Q: The target is an Rrf2 family transcriptional regulator from Gemmatimonadota.

Target sequence: MRITTWAEYGLICALHLSRRLGEGPVTGRDLAARERLPADYVEQILLRLRRAGIVSSTRGAKGGYVLARDPEEVTVREVISASEHGTFDLHCVSHPVAEERCSESQNCSIRPVWMMLQQRIDDALESVRLSDLLLDESEVRARVGLPVLQD

Starting minibinder sequence: HPNLSFEELKSVIEESFEVLAEAEKEAPSIAKEVRRLKIMLSRALVYLLDNEGDEEIEREIQEKIFDAIKQMRSLFREKGFDTSEPDQVLN

The predicted pose of the binder on its target:
């Protein structure tokens, strides 16, 4: 299991627009330059976020993207799901070793472990709001139950 | 209220962003309310930019902007801020 580039860039883009709320439309090129991300990936991600209703866009020379939803109402899971397809999909049905071996009718002592891990991942990502990511790293660590950085 | 032009509507939104940014700096406790108003105005701005020249849509957008300004005034009055700046732009 691996966090994909699409999921990570999706969070960066949504967070960037959250910080620039009130500055008017932000172009994909400007966002990509400031975040040091590949511009073509950023454009594709912004279009996906628009399709999900997380951002809005306008065309033309003065066009760009704005955040369309309150970051307090947007979960990290929503951003990841919009940005890509099934990154945190651990379910045996989605990724079977072999169709017959991994079928629901077969006794499998491994399957419950993956289902439990999937549930914990889903719960963690749904518990974090885009607005939470506006906080410092130390504050985010406390919010998600990690040790606070020393300083 | 008179019908505002596209450029006037855009200017009012942009000025409202500046007023909201100032208010948030002075009173961090209203950050959530300021953010919601910024979202409202950002959506109005995108809709305005996409529909330049459509008078019916510009009328609709003007009503959304006035509603946002009323909410800004109510918020600022509750917290004791000066709320006259966006109003003066409209007059």
């Amino acid at each position: 299991m691996r966090i994909t580039t699409w999921a990570e860039y999706g969070l960066i883009c949504a967070l960037h627009l959250s910080r620039r709320l009130g500055e008017g439309p932000v172009t994909g090129r400007d966002l990509a330059a400031r975040e040091r991300l590949p511009a073509d990936y950023v454009e594709q991600i912004l279009l996906r976020l628009r399709r999900a209703g997380i951002v809005s866009s306008t065309r033309g020379a003065k066009g760009g993207y704005v955040l369309a939803r309150d970051p307090e109402e947007v979960t990290v899971r929503e951003v990841i799901s919009a940005s890509e397809h099934g990154t945190f999909d651990l379910h045996c049905v989605s990724h079977p070793v072999a169709e017959e071996r991994c079928s629901e009718s077969q006794n499998c002592s491994i399957r419950p472990v993956w289902m439990m891990l999937q549930q914990r991942i889903d719960d963690a990502l749904e518990s974090v709001r885009l607005s939470d990511l506006l906080l410092d790293e130390s504050e985010v660590r406390a919010r998600v139950g990690l040790p606070v950085l020393q300083d | 209220h008179p019908n505002l032009s596209f450029e006037e509507l855009k200017s009012v939104i942009e000025e409202s962003f500046e007023v909201l940014a100032e208010a948030e700096k002075e009173a961090p406790s209203i950050a959530k309310e300021v953010r919601r108003l910024k979202i409202m105005l950002s959506r109005a701005l995108v809709y305005l930019l996409d529909n330049e020249g459509d008078e019916e849509i510009e009328r609709e957008i003007q009503e959304k902007i006035f509603d946002a300004i009323k909410q800004m005034r109510s918020l600022f009055r509750e917290k004791g801020f000066d709320t006259s700046e966006p109003d003066q732009v409209l007059n």

All structures and binding outcomes here are computed, not measured.

The first trial is S42F. The binder's Ser42, in its second helix, rests against the target's Val66. How should this variant rank against the starting design, our baseline?

A: Far below it in predicted binding. No reliable bound arrangement emerges. Serine is small, and there may be too little room beside Val66 for an aromatic ring.

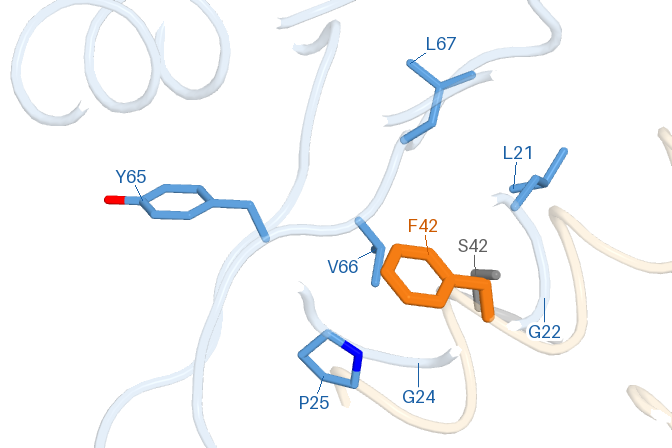
S42F laid onto the baseline's pose near target Pro25 and Val66, with the old side chain gray, the new one orange and target residues blue. These views use one predicted model apiece and draw its polar contacts as dashes; only those that persist from model to model count as bonds in the text.

Q: The binder's Arg35, on the same helix, touches Leu21 in a target loop. Does R35L hurt or help?

A: It hurts predicted binding badly, and the binder can no longer be placed with confidence. Leucine might seem a natural partner for Leu21, but arginine's reach or charged tip probably matters too.

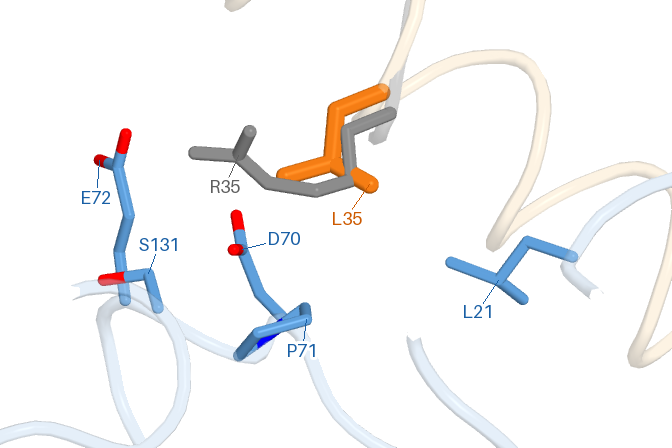
R35L with target Leu21, Pro71 and Glu72.

Q: R35K puts another positive side chain in place of that arginine beside target Leu21. Does it hurt binding?

A: Yes, the predicted loss is large, again with no dependable pose. Positive charge alone seems insufficient, perhaps because lysine lacks arginine's broad, flat guanidinium group.

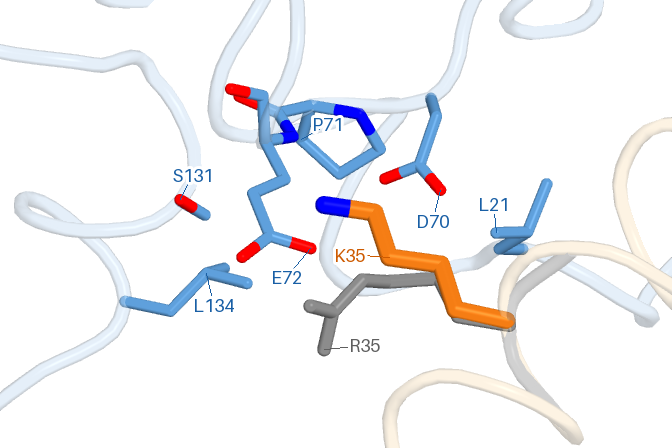
R35K laid onto the baseline's pose, with target Leu21, Glu72 and Leu134.

Q: The binder's Asp50 lies against target Thr58 and hydrogen-bonds to it and to the backbone of Arg59. In what direction, if any, would D50N move binding?

A: Sharply upward in the prediction, so this becomes the baseline. Asn50 hydrogen-bonds to the backbones of target Ser57 and Arg59 and leans on Arg59, while binder Arg43 stops packing against target Ala68. Aspartate's charged side chain only accepts hydrogen bonds, whereas asparagine's neutral amide can also donate them, which likely suits this stretch of backbone.

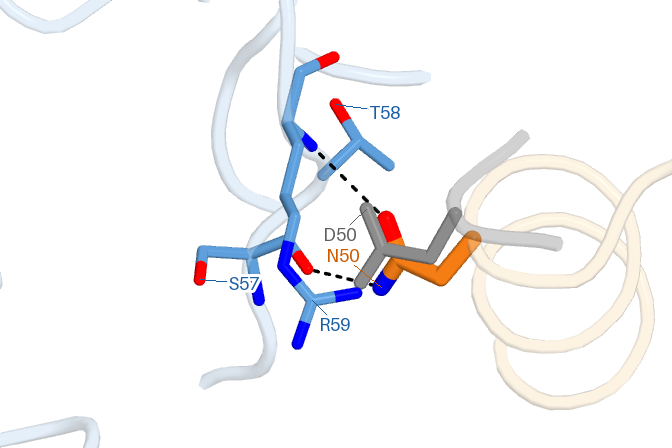
D50N with target Ser57, Thr58 and Arg59.

Q: N50Q lengthens the amide side chain that bonds to the target backbone at Ser57 and Arg59. Where should it rank?

A: Below the baseline in predicted binding. Gln50 keeps the Ser57 bond and touches Thr58, but loses the Arg59 bond. Binder Val46 also loses Thr58, and binder Lys10 comes near the like-charged target Lys62. The extra carbon probably leaves the amide poorly placed to bridge both backbone sites.

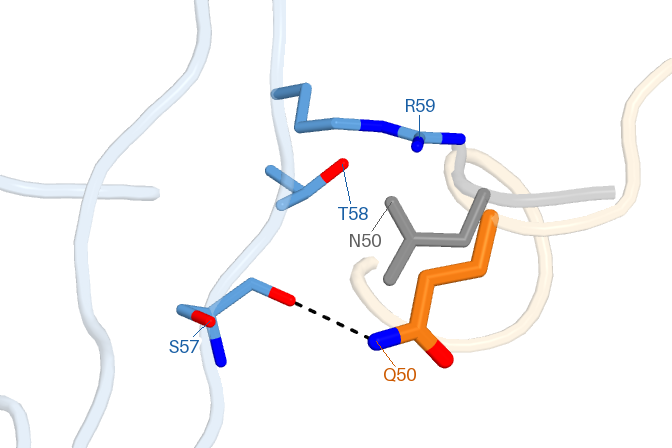
N50Q beside target Ser57, Thr58 and Arg59.

Q: In this baseline, binder Arg35 touches target Leu21 and Leu134 and forms a salt bridge with Glu72. Say whether R35H hurts or helps.

A: It is predicted to hurt. His35 retains only the Leu21 contact. Shorter and mostly uncharged, histidine seems unable to reach Leu134 or replace the salt bridge.

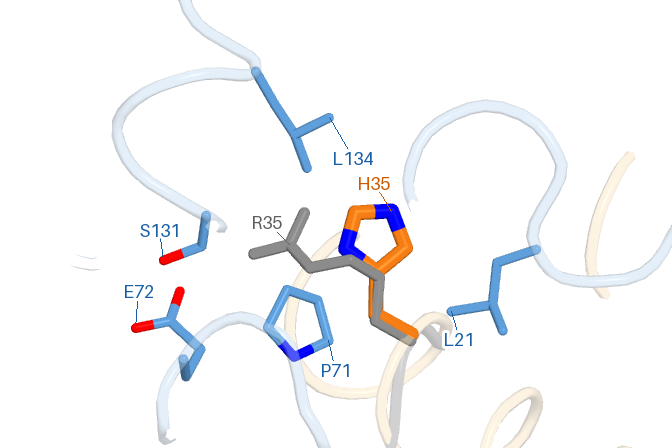
R35H with target Leu21, Glu72 and Leu134.

Q: N50L puts leucine where the binder's asparagine bonds to the backbones of target Ser57 and Arg59. Does that hurt?

A: Yes, predicted binding falls steeply, and no convincing complex forms. Leucine is about the same size, but its side chain cannot hydrogen-bond, so it would likely leave those backbone groups without a partner.

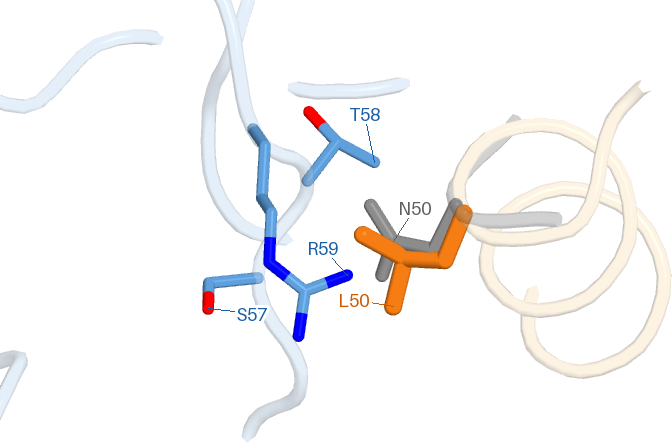
N50L laid onto the baseline's pose, with target Ser57, Thr58 and Arg59.

Q: The binder's Val46 sits against Ser56 and Val66 in the target's strands, and against Thr58. Which way, if any, would V46T move binding?

A: Far downward, by the prediction. Thr46 touches only Thr58. Binder Ile39 loses target Leu67, binder Ser42 loses target Val66, and binder Lys10 approaches target Lys62. Threonine has nearly valine's shape with a hydroxyl replacing a methyl, suggesting that this spot needs a nonpolar surface.

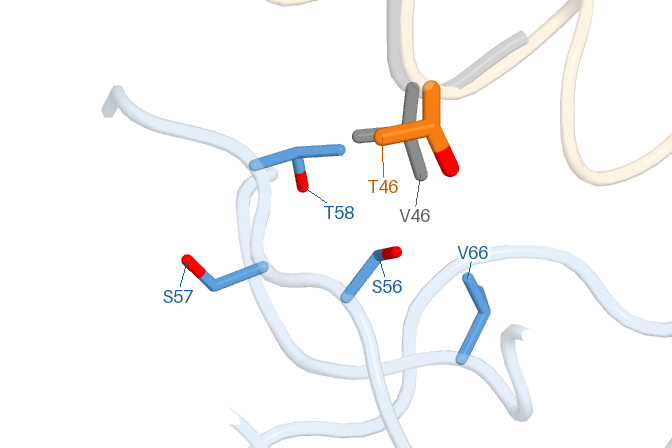
V46T with target Ser56, Thr58 and Val66.

Q: The next trial pairs R35F with K38E. Binder Arg35 contacts target Leu21, Leu134 and Glu72, and binder Lys38 also touches Leu21. How should the pair rank?

A: Far below the baseline in predicted binding, with no trustworthy pose. Phenylalanine cannot form the salt bridge, and glutamate reverses the charge at position 38. Either could contribute, but this trial cannot separate them.

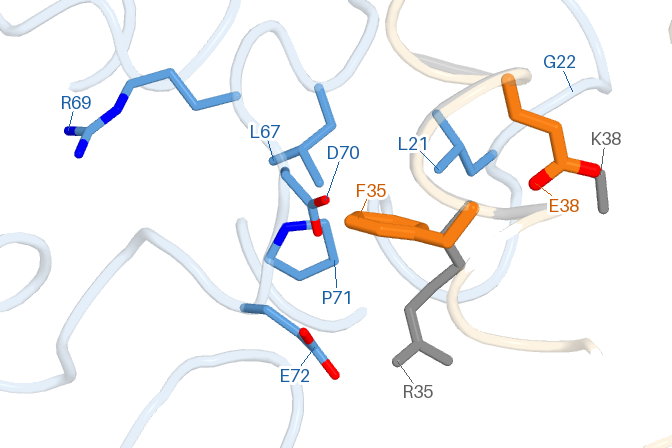
R35F and K38E laid onto the baseline's pose, with target Leu21, Gly22 and Glu72.

Q: The binder's Arg43 hydrogen-bonds to the backbone of target Ala68. Does R43K help or hurt?

A: Neither. Predicted binding is about the same, and the baseline keeps arginine. Lys43 rests against Ala68 without the hydrogen bond, which suggests that this bond adds little.

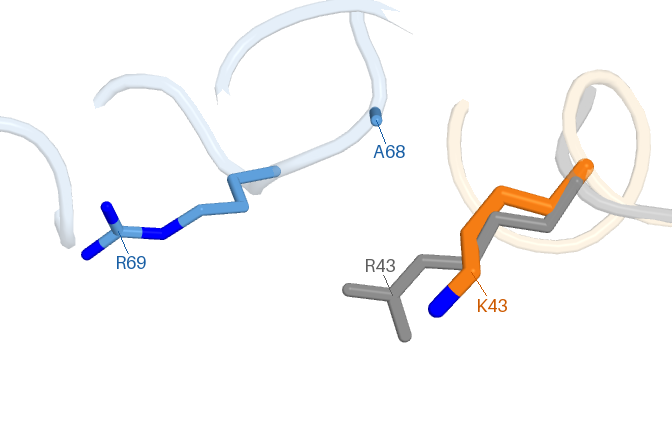
R43K with target Ala68 and Arg69.

Q: The binder's Ile39 nestles among target Leu21, Leu67, Arg69, Asp70 and Pro71. Does I39N hurt binding?

A: Yes, it is predicted to hurt severely, leaving the binder's placement uncertain. A polar amide among these leucines and proline would probably give up water without gaining good hydrogen bonds in return.

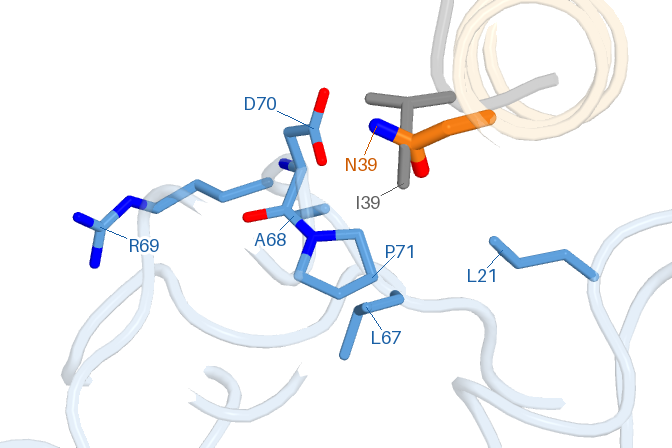
I39N with target Leu21, Leu67 and Pro71.

Q: S42Y and L49S come together. Binder Ser42 touches target Val66, and binder Leu49 lies on target Pro25 and Thr58. In what direction, if any, would binding move?

A: Steeply downward in the prediction, with no settled pose to inspect. Tyrosine may crowd Val66, and serine may give up leucine's nonpolar contact, but neither swap can be assigned the loss alone.

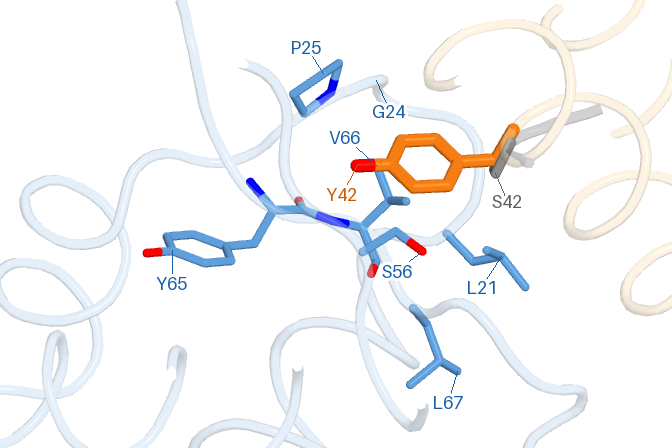
S42Y laid onto the baseline's pose, with target Pro25, Ser56 and Val66.

Q: I39V trims a carbon from the binder's isoleucine, which meets target Leu21, Leu67 and the loop from Arg69 to Pro71. How should it rank?

A: Above the baseline in predicted binding, so it is carried forward with D50N. Val39 touches target Leu21, Ala68 and Arg69, and binder Arg43 packs against Ala68 again. Valine stays nonpolar and branched, and its smaller size may let the helix settle more comfortably against the loop.

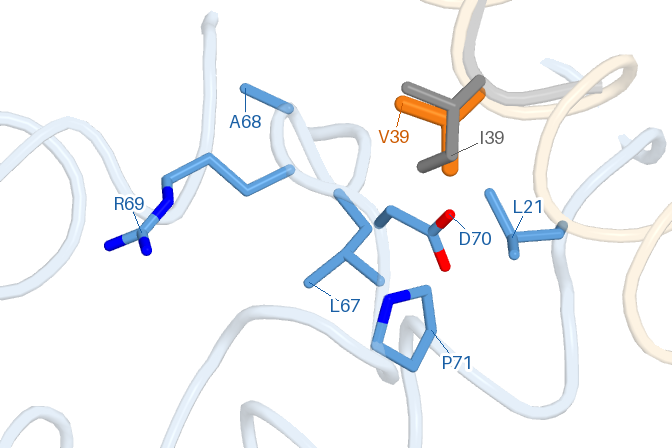
I39V with target Leu21, Ala68 and Arg69.

Q: R35Y replaces the binder arginine that spans target Leu21, Leu134 and Glu72. Say whether it hurts or helps.

A: It hurts modelled binding. Tyr35 lies against target Pro71 and Leu134, but the Leu21 contact and the salt bridge are gone. The ring's packing apparently does not make up for them.

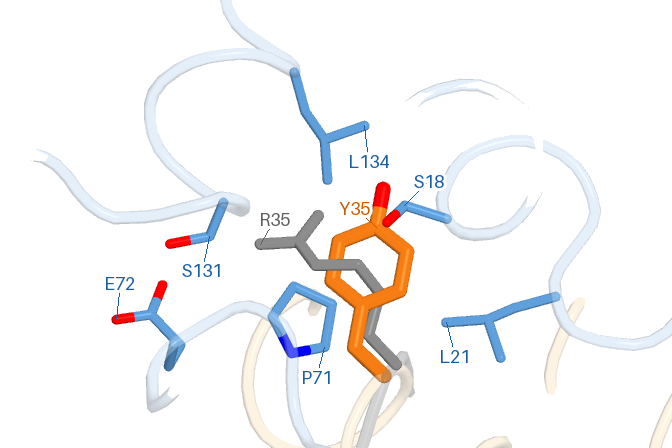
R35Y with target Leu21, Pro71, Glu72 and Leu134.

Q: The binder's Lys32, a helical turn from Arg35, touches target Glu72. Does K32N hurt binding?

A: Yes, it is expected to weaken it. Asn32 touches Glu72 and hydrogen-bonds to it, but Arg35 loses its salt bridge to that residue. A neutral hydrogen bond seems a poor trade for the positive charge around this glutamate.

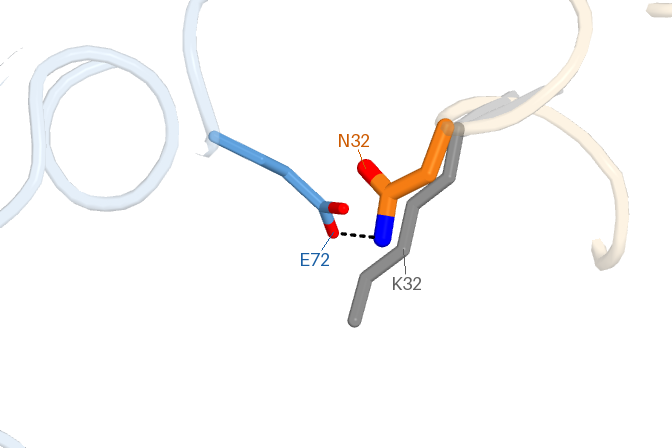
K32N with target Glu72.

Q: Y47E and I57K change the binder's Tyr47, in the second helix, and Ile57, in the third. Neither keeps a consistent contact with the target. Which way, if any, would the pair move binding?

A: Upward in the prediction, and both swaps join the baseline. Glu47 and Lys57 make no lasting target contact either, so the contacts do not explain the gain, and neither swap can take the credit alone.

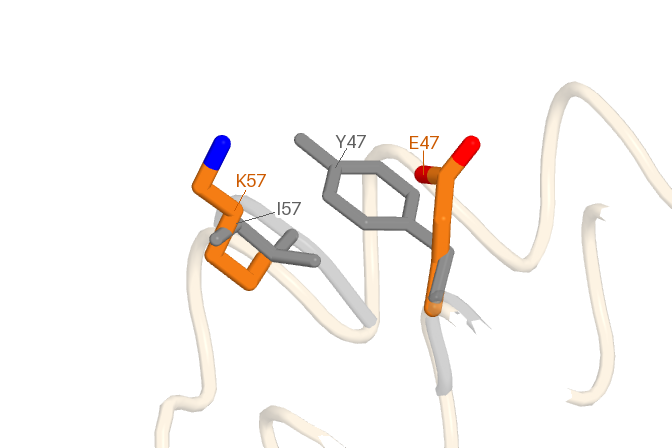
Y47E and I57K, with no target residue near enough to be drawn.

Q: R35K comes with L49F. Binder Arg35 touches target Leu21 and Leu134 and pairs with Glu72, while binder Leu49 meets target Pro25 and Thr58. Where should this variant rank?

A: Below the baseline in predicted binding. Lys35 touches target Leu21, Pro71 and Leu134 but forms no salt bridge, while Phe49 keeps leucine's partners. The lost bridge is a plausible cause, and R35K alone also fares poorly in the starting design, though a contribution from L49F cannot be excluded.

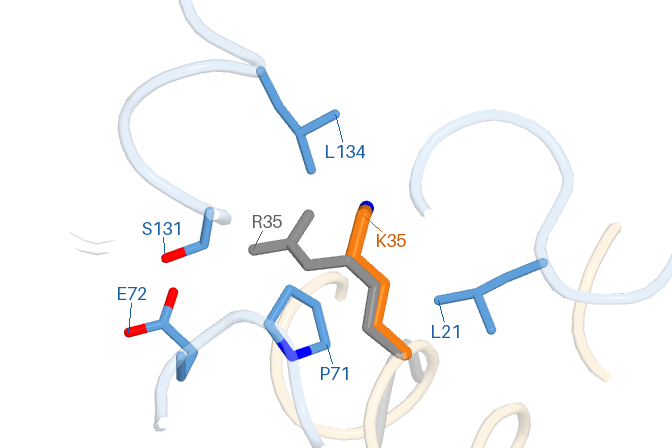
R35K with target Leu21, Pro71, Glu72 and Leu134.

Q: Which design ranks best overall?

A: The one carrying I39V, Y47E, D50N and I57K. It is predicted to bind far better than the start, and its interface is modelled with confidence.

Its sequence: HPNLSFEELKSVIEESFEVLAEAEKEAPSIAKEVRRLKVMLSRALVELLNNEGDEEKEREIQEKIFDAIKQMRSLFREKGFDTSEPDQVLN

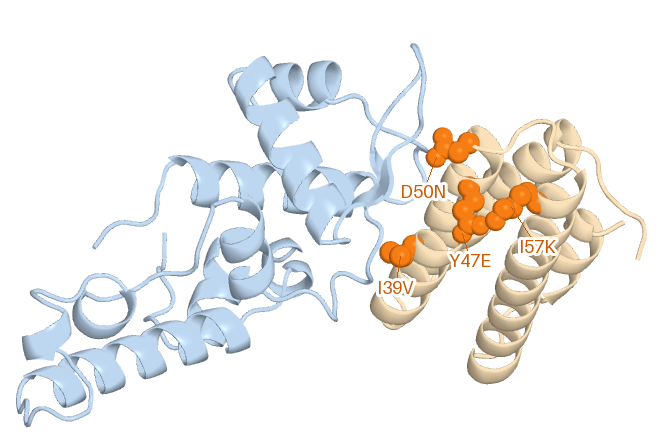
The whole final complex, with the target pale blue, the binder pale orange and the side chains that differ from the start as orange spheres.

Q: What does this target want from a binder?

A: The predictions favor one helix laid across the target's strands and neighboring loops, with compact side chains in the middle. Binder position 39 does best as valine beside target Leu21, Ala68 and Arg69. Position 42 favors a small residue such as serine over target Val66, and position 46 a nonpolar valine on the same strand surface. Leu49 covers target Pro25 and Thr58, although no single swap tests it.

At one end of that patch, the predictions favor arginine at binder position 35, where it can both lie along target Leu21 and Leu134 and pair with Glu72, with binder Lys32 close by. At the other end, they favor asparagine at 50, bonding to the target backbone at Ser57 and Arg59. Position 43 accepts arginine or lysine, and binder Glu47 and Lys57 are favored together for reasons the contacts do not reveal.

The predictions argue against aromatic bulk at 42, polar side chains at 39 or 46, asparagine at 32, and an acidic, longer or nonpolar residue at 50. They also disfavor every replacement tried for Arg35, even one that keeps its charge.